# Swapping side chains on a minibinder for an AsnC family regulator

The starting design is a 70-residue minibinder: SMSAAEWVALVEEVYGVRLRRIAREIDKQGTETLTYRSPDGLTTAWIIYPARPDGTPDYDRPIVIIRERR

Its target is an AsnC family transcriptional regulator from Halobacteria, possibly a single domain of it: MVDAYAMIDAATGTSAEVCETLRDAEGIAAAYVITGDFDVIVELTGDDPHDLLETVTTTIRPLEGVGTTRTYVCID

Folding the sequences together gives this model.
Amino acid sequence: MVDAYAMIDAATGTSAEVCETLRDAEGIAAAYVITGDFDVIVELTGDDPHDLLETVTTTIRPLEGVGTTRTYVCID
Amino acid sequence: SMSAAEWVALVEEVYGVRLRRIAREIDKQGTETLTYRSPDGLTTAWIIYPARPDGTPDYDRPIVIIRERR
Repeated sequence: MVDAYAMIDAATGTSAEVCETLRDAEGIAAAYVITGDFDVIVELTGDDPHDLLETVTTTIRPLEGVGTTRTYVCID
Repeated sequence: SMSAAEWVALVEEVYGVRLRRIAREIDKQGTETLTYRSPDGLTTAWIIYPARPDGTPDYDRPIVIIRERR
């Protein structure tokens, strides 16, 4: 079982748009605007660590407004 | 399960970076953390083995954290 989450820093004024775009994207189970050091948190979906990380590099990071990402993968 | 080396290779492949181990630490509870970083400093990967109740690292349950800066 693989659990993965990504925390996303978003450019000023873009958090809601980033979150809504990611909520509907392939490989993303949920997305929320949050408070704190990051602006958006997403739950990644997939059974393979490769696909989970590819979602970050191909779907999240190229999105306009996205800066720093921090991805957590827990292998059980 | 994947070894630390296999995790590093996967991150290198998917993120398109090269990583080198810059730290290995075991805290007082027995949690072991391996820290890898790219030469440009923009990508960091941590491989964390949580402590078992007996105070040794649980190598069967890694937590992998990747930070990527712009």

The binder's fourth strand runs alongside a target strand, making backbone hydrogen bonds to target T69, T71 and V73. Its first helix rests against a target helix, covering P49, H50, L53, E54 and T57.

All structures and binding changes here come from computation, not experiment. Each trial starts from the best design so far, called the reference.

## Trial 1: V14A, I63K, V64K and E68R

On the binder's helix, V14 touches target H50, L53, E54 and T57. On its strand, I63 grazes target V73 and C74, V64 pairs with V73, and E68 forms a salt bridge with target R61. With these swaps, should we expect improvement?

Result: No, expect a large decline. The variant has no reliable pose. Three added positive charges may be responsible, but the swaps cannot be separated here.

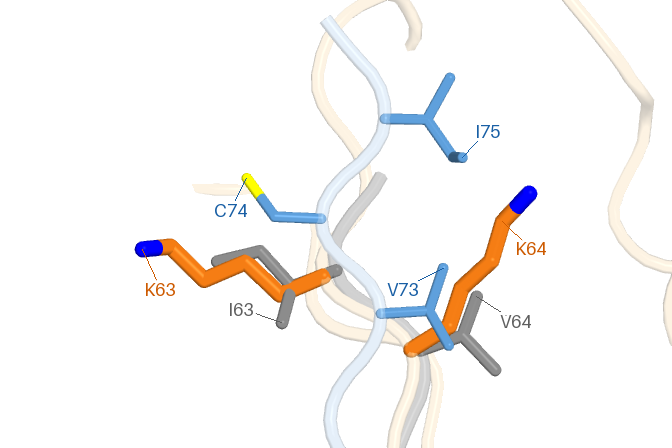
I63K and V64K overlaid on the reference pose near target V73, C74 and I75, with old side chains gray, new ones orange and target residues blue. In every panel, a dashed line is a polar contact in that particular model; the text goes by what most predictions agree on, which may be fewer bonds.

## Trial 2: I66V

Binder I66, in the pairing strand, leans on target L53 and bonds to the backbone of T71. Does valine weaken or strengthen the grip?

Result: It strengthens the predicted grip, and V66 joins the reference. The backbone bond stays while the L53 contact goes, so the contacts do not explain the gain.

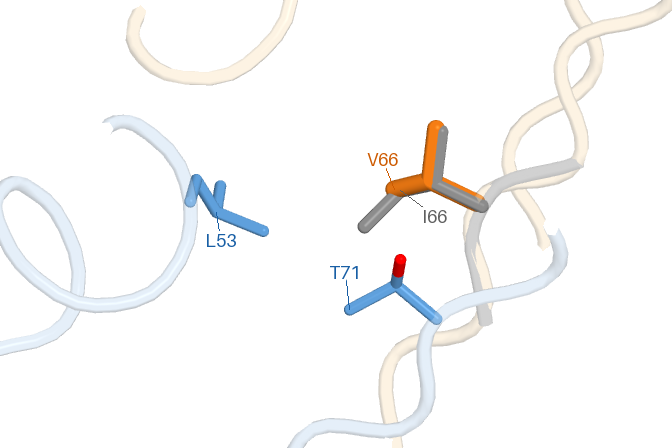
I66V beside target L53 and T71.

## Trial 3: Y15F

Y15, on the binder's helix, lies against target L53 and T57. What does removing its hydroxyl do to binding?

Result: Predicted binding becomes weaker. F15 keeps both contacts and adds target V56, but binder V14 loses target T57 and binder E68 loses its salt bridge. The cost may come from a shift in how the binder sits.

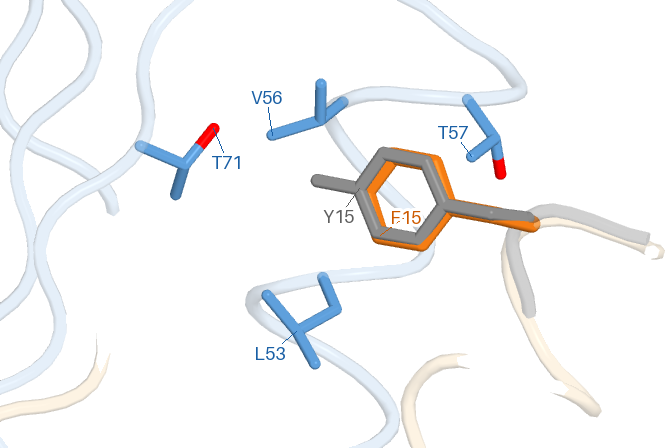
Y15F among target L53, V56, T57 and T71.

## Trial 4: E68R

Binder E68 pairs its charge with target R61 and its backbone with target T69. Could arginine give a tighter hold?

Result: No, the computed hold is far looser. No dependable pose emerges, plausibly because attraction to target R61 becomes repulsion. This swap alone could account for trial 1.

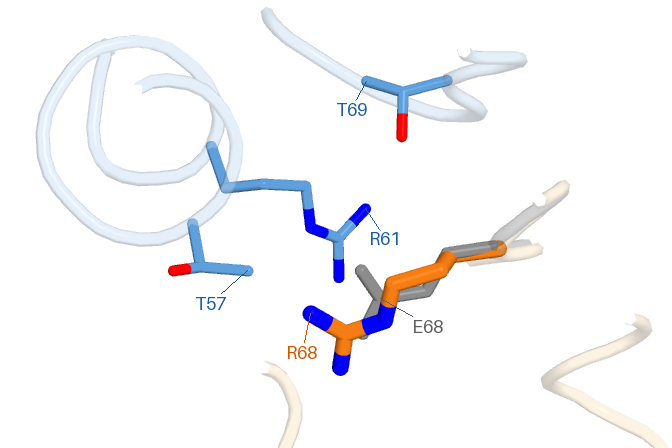
E68R overlaid on the reference pose near target T57, R61 and T69.

## Trial 5: R69K

Binder R69, just past the strand, only brushes target R61 and T68. With lysine there, how well does the design bind?

Result: About as well as before, by prediction, so R69 stays. Lysine keeps the charge and the same marginal contact.

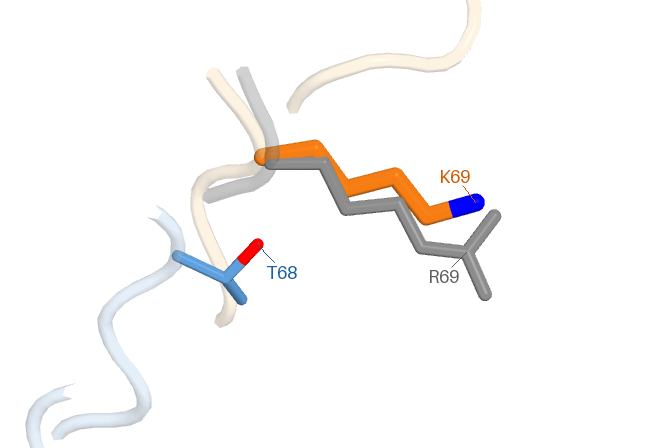
R69K near target T68.

## Trial 6: R67E

The binder's strand holds R67 close to another positive side chain, target R70. Would the glutamate variant be a stronger or weaker candidate?

Result: Stronger, the prediction suggests, and E67 is carried forward. It settles against target T68 and R70 and forms a salt bridge with the latter. Turning repulsion into attraction likely explains the gain.

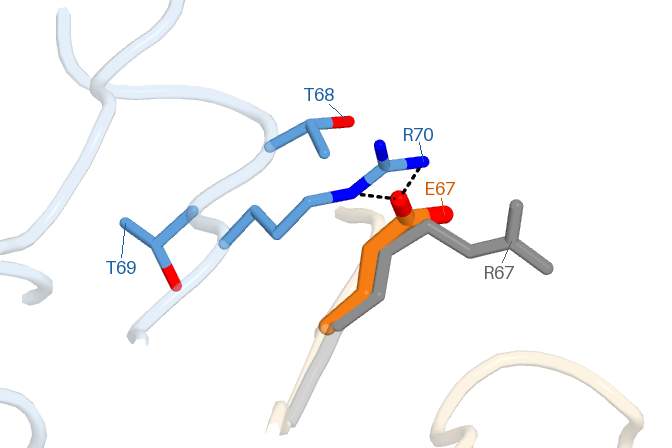
R67E beside target T68, T69 and R70.

## Trial 7: V64L

Binder V64 meets target V73 backbone to backbone. If we introduce leucine, should the binder improve?

Result: No, expect no meaningful change, and V64 stays. Leucine keeps the bond and adds packing against V73, apparently to little effect.

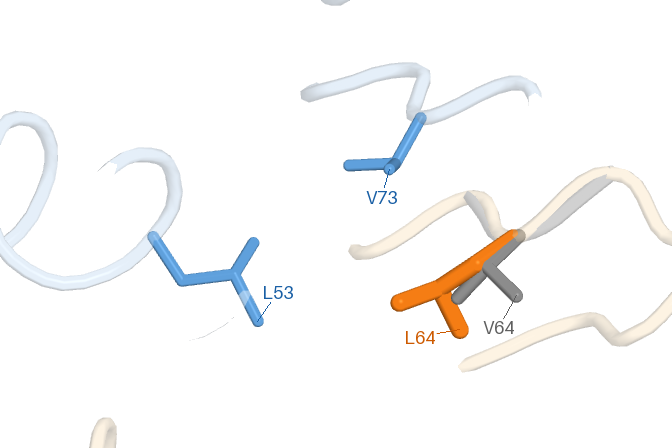
V64L near target L53 and V73.

## Trial 8: V14L, R61T, V66M and E67D

Binder V14 sits on the target helix, and the binder's own R61, in a loop, skims target I75. Binder V66 pairs with target T71, and E67 bridges to target R70. Do these swaps weaken or strengthen the grip?

Result: They greatly weaken the modelled grip. L14 loses target E54 and T57, while D67 keeps its bridge but loses target T68. T61 remains peripheral. Packing gained by M66 on target L53 and T71, and by binder M2 on P49, evidently does not compensate. No single swap can be blamed.

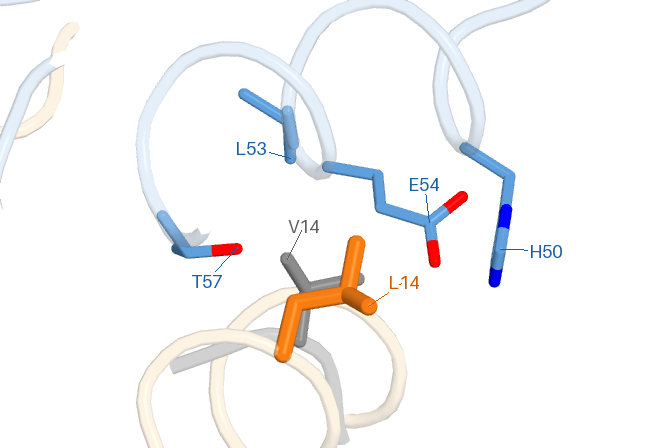
V14L against target H50, L53, E54 and T57.

## Trial 9: E68S

Binder E68 holds target R61 through a salt bridge, packing and a backbone hydrogen bond. What consequence does serine have?

Result: Essentially none for predicted binding, so E68 stays. Serine keeps the backbone bonds to target R61 and T69 and makes its own hydrogen bond to that arginine, while binder R69 gains contact with T68. The salt bridge seems replaceable.

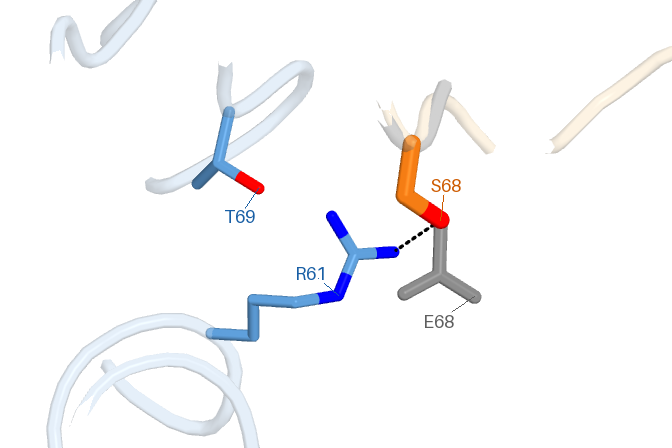
E68S beside target R61 and T69.

## Trial 10: W7H

W7, on the binder's helix, spans target P49, V73 and I75. Could histidine tighten the hold?

Result: No, a looser hold is predicted. H7 retains only I75, probably because its smaller, more polar ring cannot cover this hydrophobic patch.

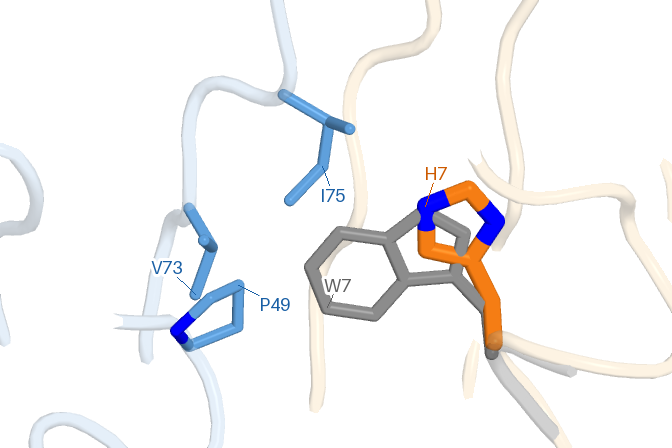
W7H with target P49, V73 and I75.

## Trial 11: M2I, W7Y, V64N and V66L

Near the binder's N-terminus, M2 grazes target P49 and W7 covers the hydrophobic patch. Binder V64 and V66 pair with target V73 and T71. After these swaps, how well does it bind?

Result: Much less well, as modelled. I2 gains packing on P49, but Y7 hardly reaches the target. N64 and L66 lose their backbone bonds, with L66 touching target Y72 instead. Binder P62 also loses its backbone bond, and E68 its salt bridge. The swaps together appear to disrupt the strand pairing.

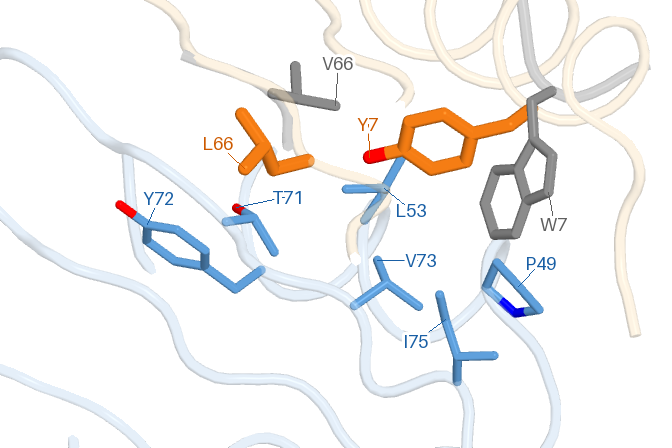
W7Y and V66L among target P49, L53, T71, Y72, V73 and I75.

## Trial 12: P62M

Binder P62, in the loop before the pairing strand, rests on target I75 and bonds to its backbone. Would methionine make a stronger or weaker candidate?

Result: Neither; it is predicted to be equivalent, and P62 stays. Both contacts survive, suggesting proline is not required. Extra packing by binder M2 and V64 brings no evident benefit.

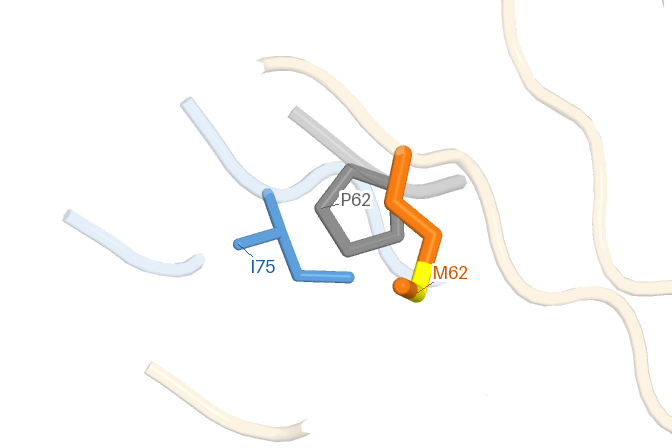
P62M against target I75.

## Trial 13: A45L, I48V, V64L and E68S

A45 and I48, in the binder's third strand, have no lasting target contact. Binder V64 pairs with target V73, and E68 engages target R61 and T69. Should we expect this combination to improve the binder?

Result: Yes, improvement is expected, and all four swaps enter the reference. L64 and S68 keep their backbone bonds, and serine hydrogen-bonds to target R61. Binder V14 gains a backbone bond to target T57 and R69 reaches T68, while binder L10 loses P49 and L53.

L45 and V48 still make no steady target contact. Since V64L and E68S are each neutral alone, the gain may reflect an adjustment within the binder's fold or a combined effect.

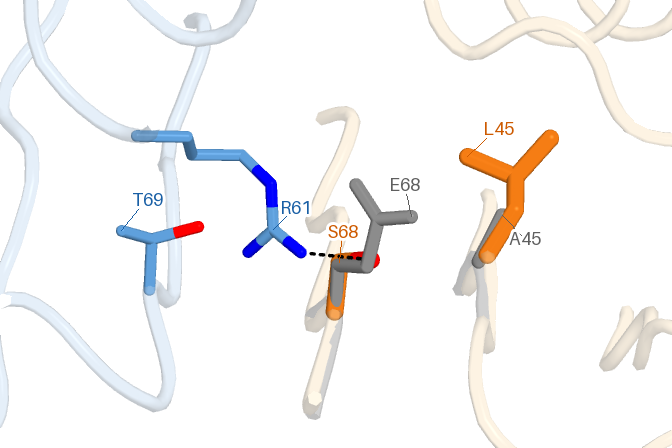
E68S and A45L, with target R61 and T69.

## Trial 14: Y15I

Binder Y15 still lies against target L53 and T57. Does isoleucine weaken or strengthen the grip?

Result: Neither; the computed grip is essentially unchanged, and Y15 stays. I15 only skims T57, binder V14 loses that residue, and binder V66 picks up L53. The contacts do not settle why isoleucine is tolerated here when phenylalanine hurts an earlier reference.

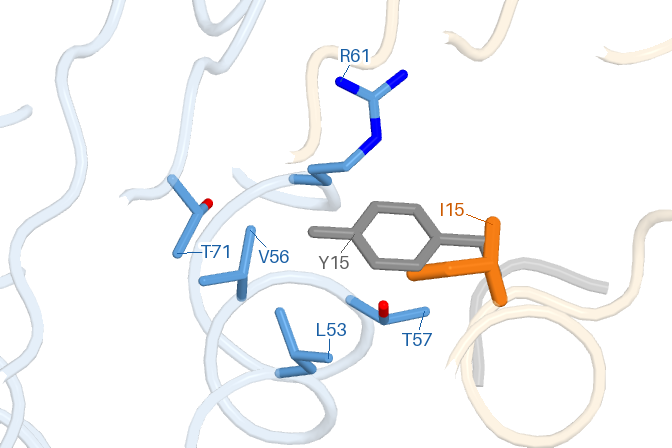
Y15I among target L53, V56, T57, R61 and T71.

## Trial 15: V66I

Binder V66 bonds to the backbone of target T71. What does restoring isoleucine do?

Result: Predicted binding is about the same, and V66 stays. I66 regains target L53, and binder L10 regains P49. Valine's earlier advantage seems to depend on the surrounding sequence.

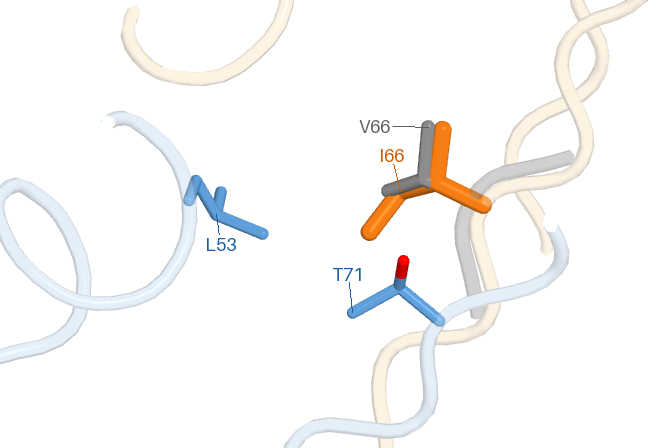
V66I beside target L53 and T71.

## Trial 16: L10W

L10, on the binder's helix, now touches target H50. Could tryptophan give a tighter hold?

Result: No, the modelled hold is looser. W10 keeps H50 and adds P49, so lost contacts are not the explanation. Its bulk may fit poorly between the helices.

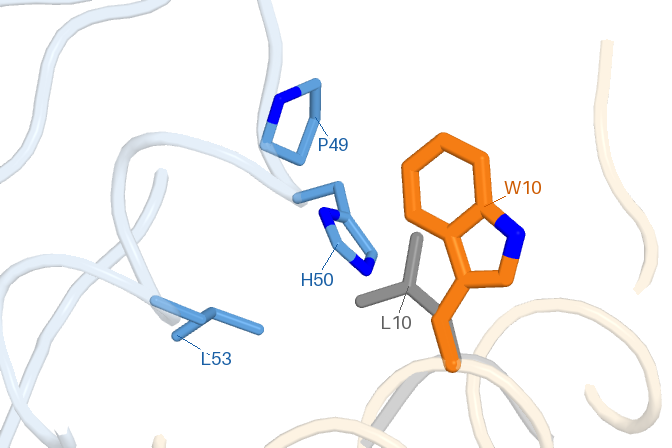
L10W near target P49, H50 and L53.

## Trial 17: R70A

The binder's terminal R70 bonds to the backbones of target R61 and V66 and touches G67, but sits near target R61's positive charge. With alanine, how well does it bind?

Result: About as well, by prediction, so the arginine stays. A70 makes only glancing contact; relief from repulsion may offset the lost bonds.

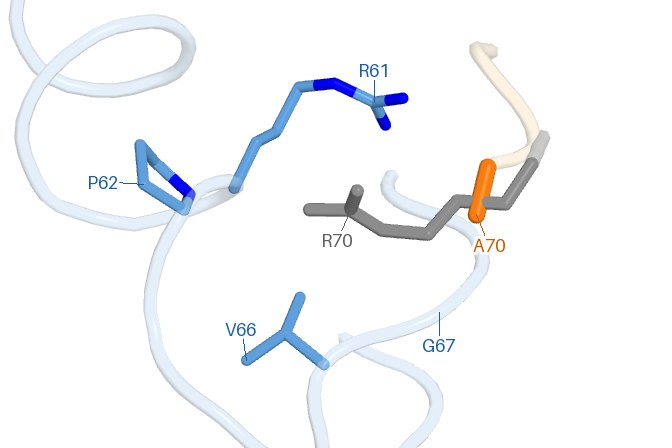
R70A near target R61, P62, V66 and G67.

## What this target wants

The best design comes from trial 13 and is predicted to bind far better than the start. It carries A45L, I48V, V64L, I66V, R67E and E68S: SMSAAEWVALVEEVYGVRLRRIAREIDKQGTETLTYRSPDGLTTLWIVYPARPDGTPDYDRPILIVESRR

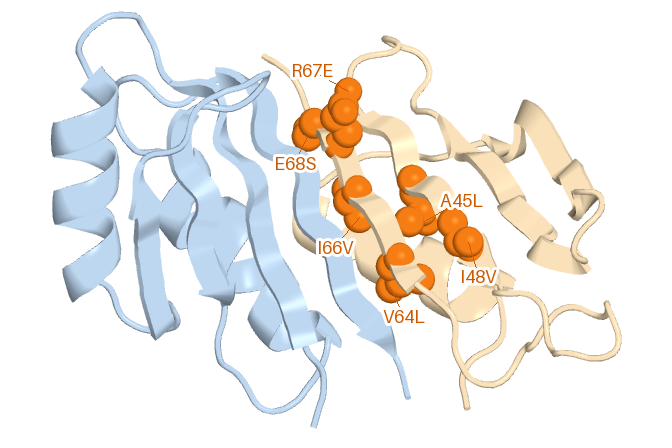
The final complex, with the target pale blue, the binder pale orange and changed side chains as orange spheres.

The predictions favor intact backbone pairing from binder positions 62, 64, 66 and 68 to target I75, V73, T71 and T69. Proline or methionine suits 62, valine or leucine 64, and valine or isoleucine 66. Facing target R70 and R61, they favor glutamate at binder 67 and serine or glutamate at 68, and disfavor arginine at either.

On the binder's helix, they favor tryptophan at 7 over the hydrophobic patch, leucine at 10, and tyrosine or isoleucine at 15. Valine at 14 covers the target helix, though it is never swapped alone. The predictions argue against histidine at 7, tryptophan at 10 and phenylalanine at 15, and against assuming that more contact will improve predicted binding.